# Fitting a nanobody to a Sulfurimonas acetyltransferase

A glutamate on a helix of our target, an acetyltransferase from Sulfurimonas, met three consecutive residues of the starting nanobody. Beside it lay a leucine and a tyrosine, and the site extended over a strand and neighbouring loops.

Here is the target: MYTKNMALNYIKMVQESSAHKVFAVCDIKTDFHIGNVSLQNISPKNRSAELAIVIGERNFIGKGIGKEAGKLLIEYGFKKLNLHRIYCGTSQYNIAMQKLALNLKMKQEGIGIDAMMKNNKFIDIYRYAIINKDTMSENNI

And the starting nanobody: DVQLQASGGGSVQAGGSLRLSCVASQNIFDDSFSGWYRQVPGSQRERVALIFLSRTDYAGSVEGRFTISRDNAKNSIYLQMNNLKPEDSAVYYCRAILFNFYWGQGTQVTVSS

Structure prediction before any mutation:
């Protein structure tokens, strides 16, 4: 149960399929479109999906919008889609996304060594996941 | 082609209560931010309350007096308005935010001193 908080943003579904759900992140007062968040690679069998966040509008960078939008989408995945696991990955050099993942209470679960080519260099991808606390007991069957 | 129908407005003395209802023509509220806005003539619509999953959000002017709720089985959202004040007088609109913006037609609330 959550008490009321002053929300800054809402999410609006703009695209869906069996494998992806994409939401626009919008300012709650003005309806201005700030960026997108999505659940990708949705697996009903594994009850998992990958979280992607794209917040790049210059007027909204650094305002906590990614954290609020990420929390909304994680709750959607856990409660509406019955997911057990949500994960993401980002470049070893993308400190902002690494910090965001931790602020979303995700835990680093591994490193994809040389998993991406960028600017003629192979770079590591740091991998994060969050497990639905309300479904963790299902392993006690 | 989602239709929203708001109802429950009326006239009430200051300090009184009203309960607004908004019924959707199909199941839209369990996947969407949805809620209530109000408009006084000559002003823009302003957010009153929103609900999404287990979260609620209220405008500061109504916090502690108004309560939003949802019943997915009835395709409905509600606004319980307590301790009404004359400045709460407005046309109240329900809204759903999913793929498109869907608006109800509105229901008049009039609070007299």
């Amino acid at each position: 149960m959550y008490t009321k908080n002053m929300a800054l943003n809402y999410i609006k579904m703009v695209q869906e399929s069996s494998a992806h759900k994409v939401f626009a992140v919008c300012d709650i007062k003005t309806d201005f479109h700030i960026g997108n968040v999505s659940l990708q690679n949705i697996s009903p069998k594994n009850r998992s999906a990958e979280l992607a966040i794209v917040i790049g509008e210059r007027n909204f960078i650094g305002k906590g919008i990614g954290k609020e939008a990420g929390k909304l989408l994680i709750e959607y995945g856990f409660k509406k889609l019955n997911l057990h696991r949500i994960y993401c990955g980002t470049s070893q050099y993308n400190i902002a996304m690494q910090k965001l993942a931790l602020n979303l209470k995700m835990k680093q679960e591994g490193i994809g060594i040389d998993a991406m080519m960028k600017n003629n260099k192979f770079i590591d991808i740091y991998r994060y996941a969050i497990i639905n606390k309300d479904t963790m007991s299902e392993n006690n069957i | 082609d989602v239709q929203l129908q708001a109802s429950g407005g009326g006239s009430v003395q200051a300090g009184g209560s009203l309960r607004l209802s908004c019924v959707a023509s199909q199941n839209i509220f369990d996947d969407s931010f949805s809620g209530w806005y109000r408009q006084v003539p000559g002003s823009q619509r302003e957010r009153v309350a929103l609900i999404f999953l287990s979260r609620t959000d209220y405008a500061g002017s109504v916090e502690g007096r108004f309560t939003i709720s949802r019943d997915n089985a009835k395709n409905s959202i509600y606004l319980q308005m307590n301790n009404l004040k004359p400045e709460d007088s407005a046309v109240y609109y329900c809204r759903a935010i999913l793929f498109n913006f869907y608006w109800g037609q509105g229901t008049q609330v009039t609070v007299s001193s």

Numbering runs sequentially along each chain, without an antibody scheme. Every verdict on binding came from a computed interface, so neither structures nor outcomes were measured. A script made each candidate by mutating the template, the best nanobody so far. The template changed only where I say so.

## 1. L53V and L98E

The binder's L53, in CDR2, rested against target E75 and Y76, and its L98, in CDR3, against target M13. In this candidate, predicted recognition of the target was far poorer. No reliable pose emerged, and I couldn't divide the blame between the mutations.

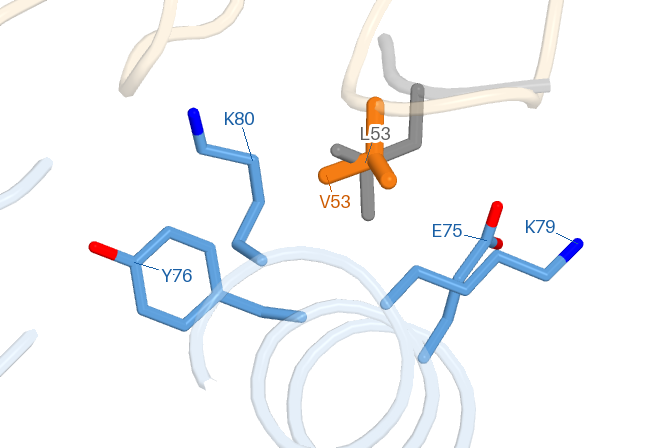
L53V near target E75 and Y76, with the old side chain gray, the new one orange and target residues blue. Each close-up shows one of several predicted models, with close polar atoms joined by dashes; the text goes by what most predictions agree on, which may be fewer bonds.

## 2. R55F

In CDR2, R55 lay against target L72 and formed a salt bridge with E75. With phenylalanine there, predicted binding was about level with the template. The ring touched both residues, so its packing may have made up for the missing charge pair. The template kept its arginine.

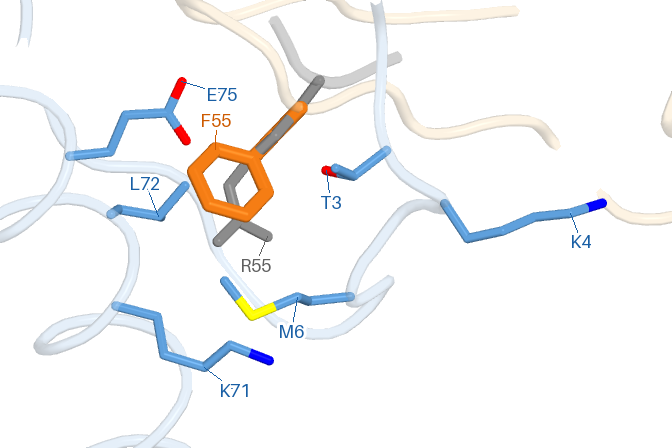
R55F beside target K71, L72 and E75.

## 3. L53G

This mutation removed the side chain that touched target E75 and Y76. According to the model, it probably lowered affinity sharply. The nanobody could no longer be placed with confidence. Glycine offers no side-chain packing and loosens a loop, and either effect might have mattered.

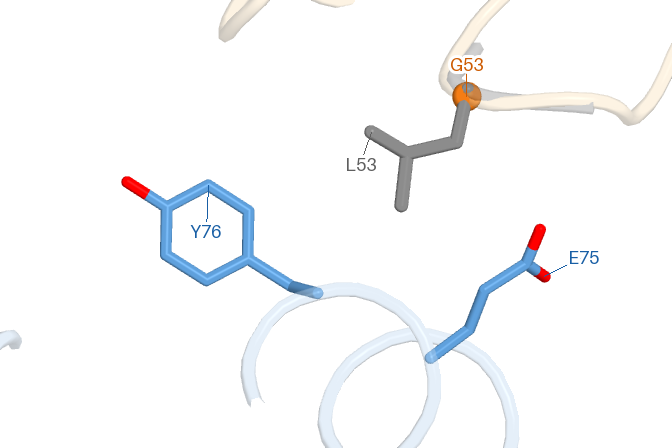
L53G laid onto the earlier design's pose, with target E75 and Y76.

## 4. D30Q and L50G

D30 in CDR1 formed a salt bridge with target K80, while L50 in CDR2 leaned on target I28. Modelled recognition was much poorer, with no dependable pose. The candidate gave up a charge and a hydrophobic side chain together, so either could have been responsible.

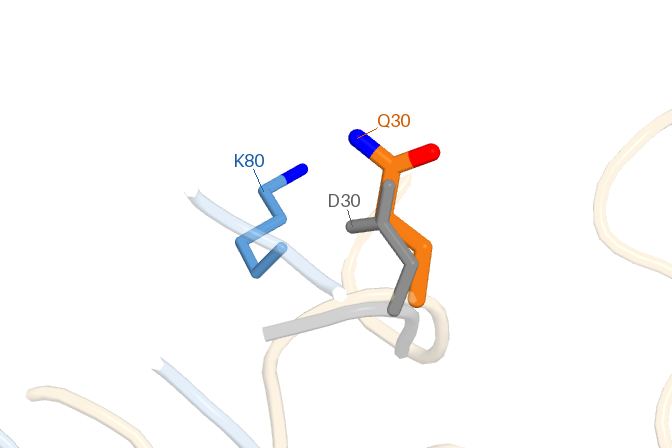
D30Q beside target K80.

## 5. R55I

Here isoleucine replaced the arginine touching target L72 and E75. The computed result was a loss of binding relative to the template. I55 still touched both residues, but without the salt bridge. Perhaps this smaller, branched side chain couldn't compensate as a broad ring had.

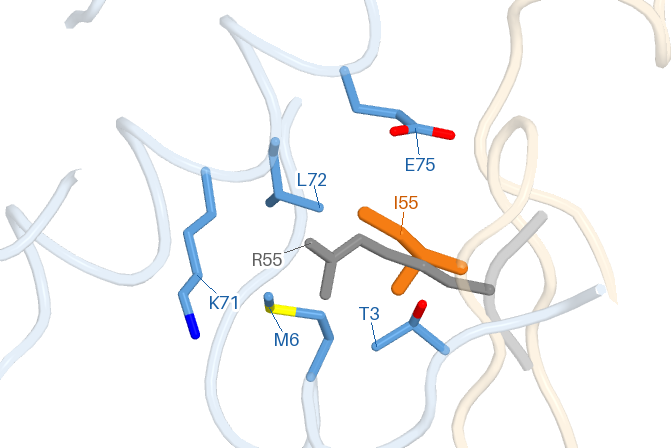
R55I beside target K71, L72 and E75.

## 6. L53E

Now the leucine against target E75 and Y76 became glutamate. The model suggested a steep fall in affinity and gave no trustworthy pose. Repulsion from E75 was plausible, although the glycine result suggested that simply losing leucine was costly.

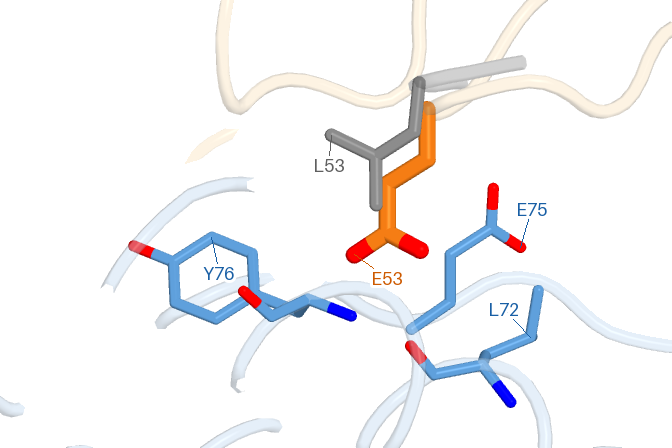
L53E laid onto the earlier design's pose, with target L72, E75 and Y76.

## 7. F99Y and F101Q

In CDR3, F99 lay along target M13 through E16, sharing a backbone hydrogen bond with M13. F101 touched target Y10, K12 and D31. Predicted recognition was far poorer, and the pose was uncertain. I suspected the loss of the ring at 101, but neither mutation was tested alone.

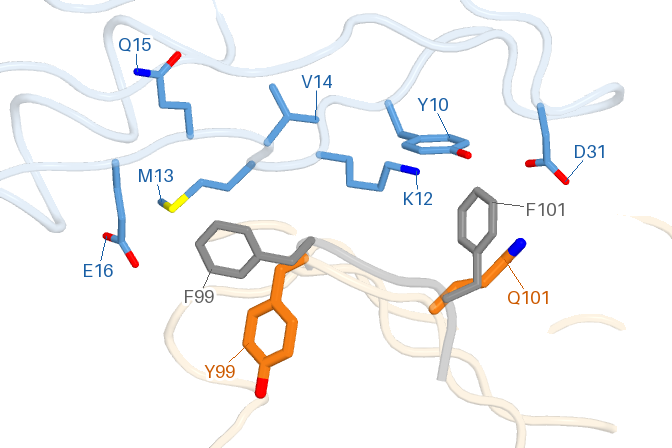
F99Y and F101Q with target Y10, K12, M13 and D31.

## 8. L53N

Asparagine, neutral and close to leucine in size, took its place against target E75 and Y76. Computed binding fell far below the template's, again without a convincing pose. Together with glycine and glutamate, this suggested that the position needed leucine's hydrophobic bulk.

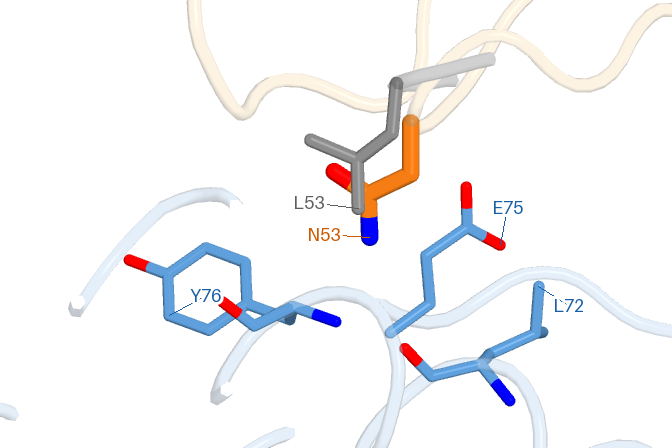
L53N laid onto the earlier design's pose, with target L72, E75 and Y76.

## 9. R55I and D57Y

R55 touched target L72 and E75, and D57, also in CDR2, hydrogen-bonded to the backbone of target A7. Per the model, the pair probably lowered affinity. I55 touched only E75, and Y57 rested on A7 without the hydrogen bond. R55I had already lost ground alone, so tyrosine evidently didn't rescue it.

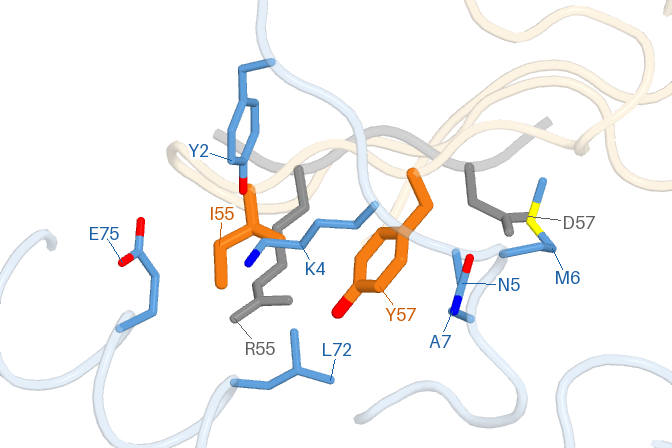
R55I and D57Y with target A7, L72 and E75.

## 10. L50V and T56G

In CDR2, L50 leaned on target I28, while T56 only grazed target K4 and N5. Predicted recognition was far poorer. Valine scarcely reached I28, glycine skimmed target T3 through N5, and the binder's F33 lost target I11 and L72. Hydrophobic packing seemed to have loosened, through either mutation or both.

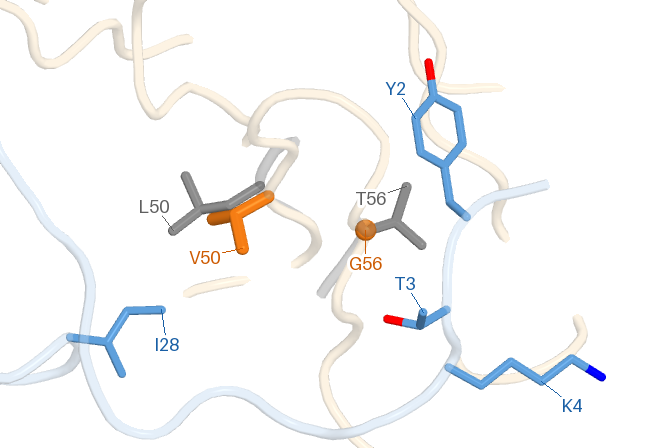
L50V and T56G with target T3, K4 and I28.

## 11. F33I and F52W

F33 in CDR1 and F52 in CDR2 both touched target I11 and L72, with F33 also reaching Y10. The computed result was weaker binding than the template's. The pose changed: both new residues met target I28, I33 kept Y10, and W52 hydrogen-bonded to the backbone of target A7. The original rings probably fitted I11 and L72 better.

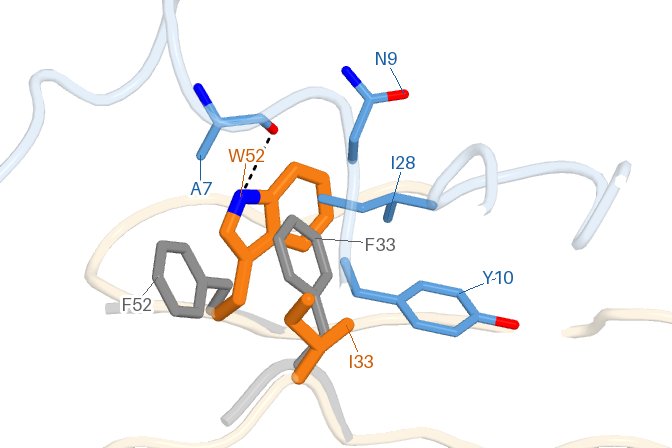
F33I and F52W near target A7, Y10 and I28, with the old binder laid onto the new pose.

## 12. T56A and F99K

T56 brushed target K4 and N5, whereas F99 ran along target M13 through E16. According to the model, these mutations probably boosted affinity. A56 made backbone-to-backbone hydrogen bonds with target T3 and N5, while K99 kept only glancing contacts. Alanine may have let the backbones approach, though neither mutation was isolated. Both went into the new template.

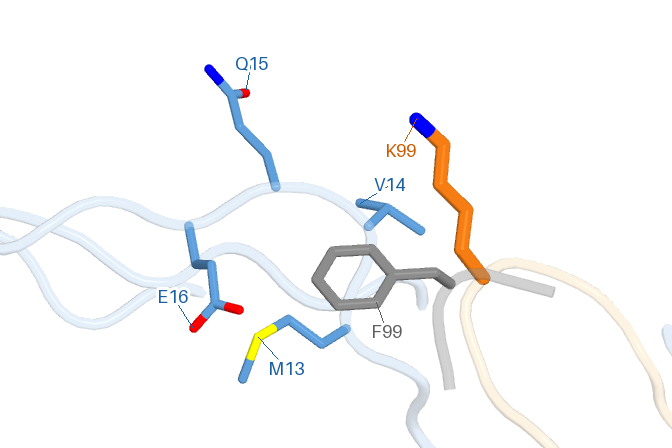
F99K beside target M13, V14, Q15 and E16.

## 13. R55Y

In this template, R55 still touched target L72 and paired with E75. With tyrosine, predicted recognition was better. Y55 lay against both residues, and the binder's D57 gained contact with target I28. A broad ring with a polar tip may suit this partly hydrophobic, partly charged surface, although phenylalanine had been tested on a different template. This candidate became the template.

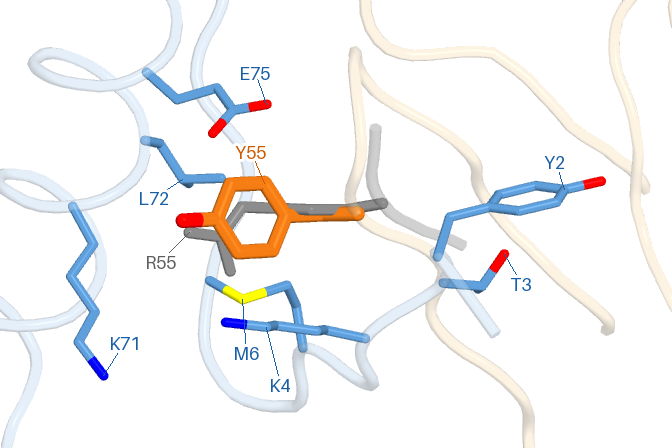
R55Y beside target K71, L72 and E75.

## 14. S54L and F101W

S54 in CDR2 hydrogen-bonded to target E75, and F101 touched target Y10 and D31. Computed binding showed a loss against the template. L54 traded those hydrogen bonds for packing against E75 and K79 and a backbone bond to target T3. W101 hydrogen-bonded to Y10 and kept D31. Losing serine's hydroxyl may have hurt, but so might the larger ring.

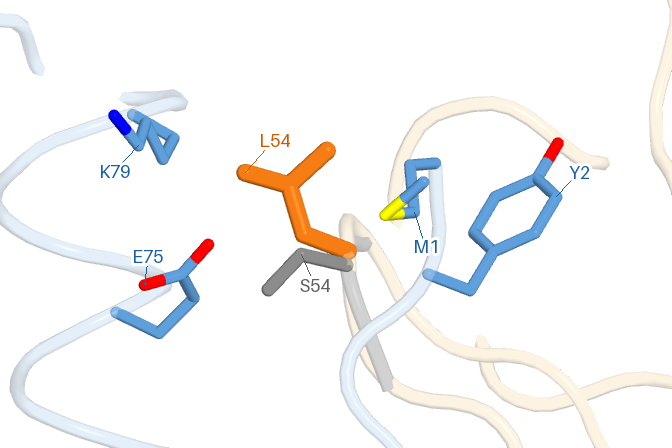
S54L with target Y2, E75 and K79.

## 15. R95S

R95 in CDR3 formed a salt bridge with the target's D31. The model indicated that serine probably lowered affinity greatly. S95 made no lasting contact, and the binder's F101 also lost D31. Because this mutation came alone, it argued strongly that the charge pair anchored CDR3.

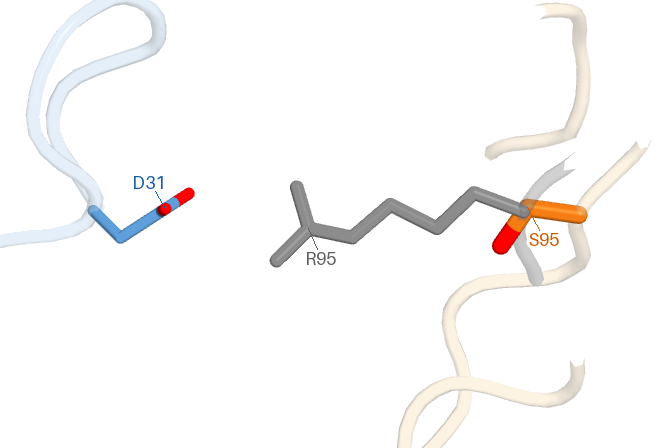
R95S beside target D31.

## 16. Y55R and L98M

Y55 lay against target L72 and E75, while L98 hardly reached target K12 and M13. Predicted recognition was poorer. Arginine restored the E75 salt bridge, but the binder's F52 lost target Y76 and its D57 lost target I28. M98 stayed peripheral. Given candidate 13, removing tyrosine was the likelier cause.

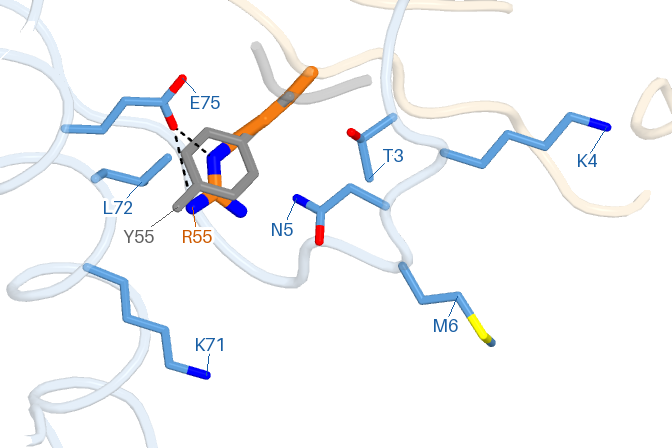
Y55R with target N5, L72 and E75.

## 17. F33L and A56L

F33 touched target Y10, I11 and L72, and A56 shared a backbone hydrogen bond with target N5. The computed result was a large loss of binding, with no secure pose. Leucine might have underfilled the ring's space at 33, crowded the backbones at 56, or both.

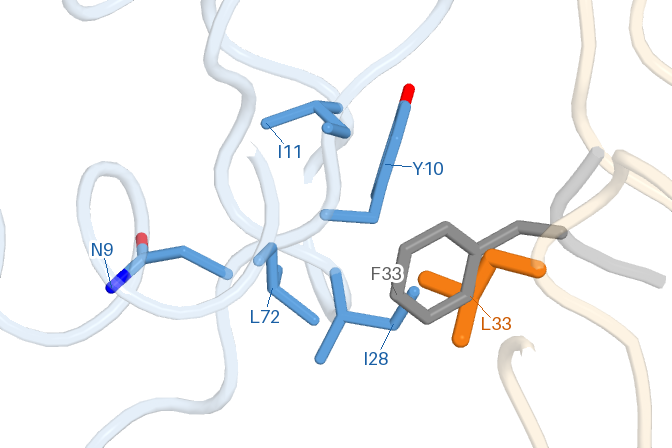
F33L among target Y10, I11, I28 and L72.

## 18. L98K and K99G

Both CDR3 residues only brushed the target around K12 and M13. Per the model, these mutations probably cut affinity severely. The new residues also made little contact, so local contacts didn't explain the drop. Farther away, the binder's F33 lost target I11 and its D57 lost target I28, perhaps because an altered CDR3 shifted the fit.

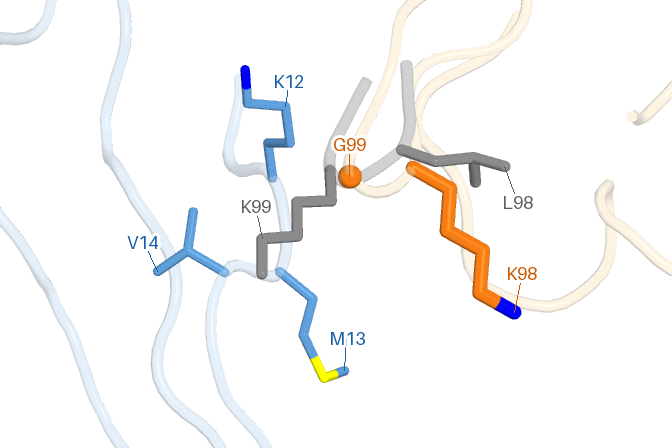
L98K and K99G with target K12, M13 and V14.

## The design and its target

The best design overall was candidate 13, carrying R55Y, T56A and F99K. Its predicted binding was far better than the start's, and its modelled interface was moderately confident.

Here is its sequence: DVQLQASGGGSVQAGGSLRLSCVASQNIFDDSFSGWYRQVPGSQRERVALIFLSYADYAGSVEGRFTISRDNAKNSIYLQMNNLKPEDSAVYYCRAILKNFYWGQGTQVTVSS

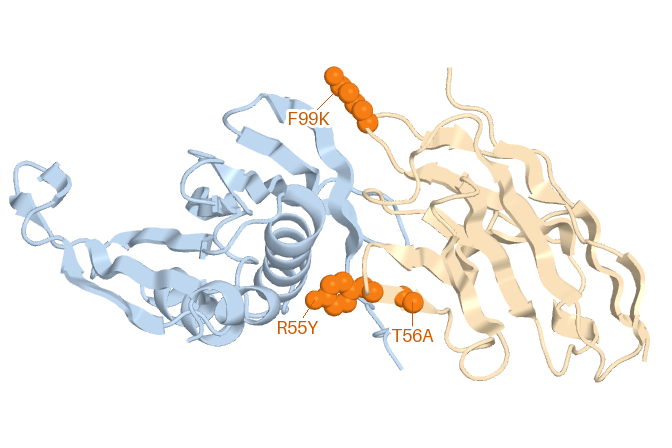
The final complex, with the target pale blue, the binder pale orange and side chains differing from the start as orange spheres.

So what did this target want? The predictions favored hydrophobic leucine at binder position 53, against target E75 and Y76, and arginine at 95, paired with target D31. At 55 they favored tyrosine across target L72 and E75, even at the price of a salt bridge. Single mutations supported all three.

The evidence from paired mutations was less direct. It favored phenylalanines at 33 and 52 over target I11 and L72, leucine at 50 on target I28, and phenylalanine at 101 beside target Y10. It also favored aspartate at 30 facing target K80, serine at 54 bonding to target E75, and alanine at 56 near the backbone of target N5. Lysine was acceptable at 99.

The changes to avoid, by these predictions, were shrinking 53 or making it polar, putting isoleucine at 55, removing the arginine at 95, and probably trimming the hydrophobic side chains at 33 and 50.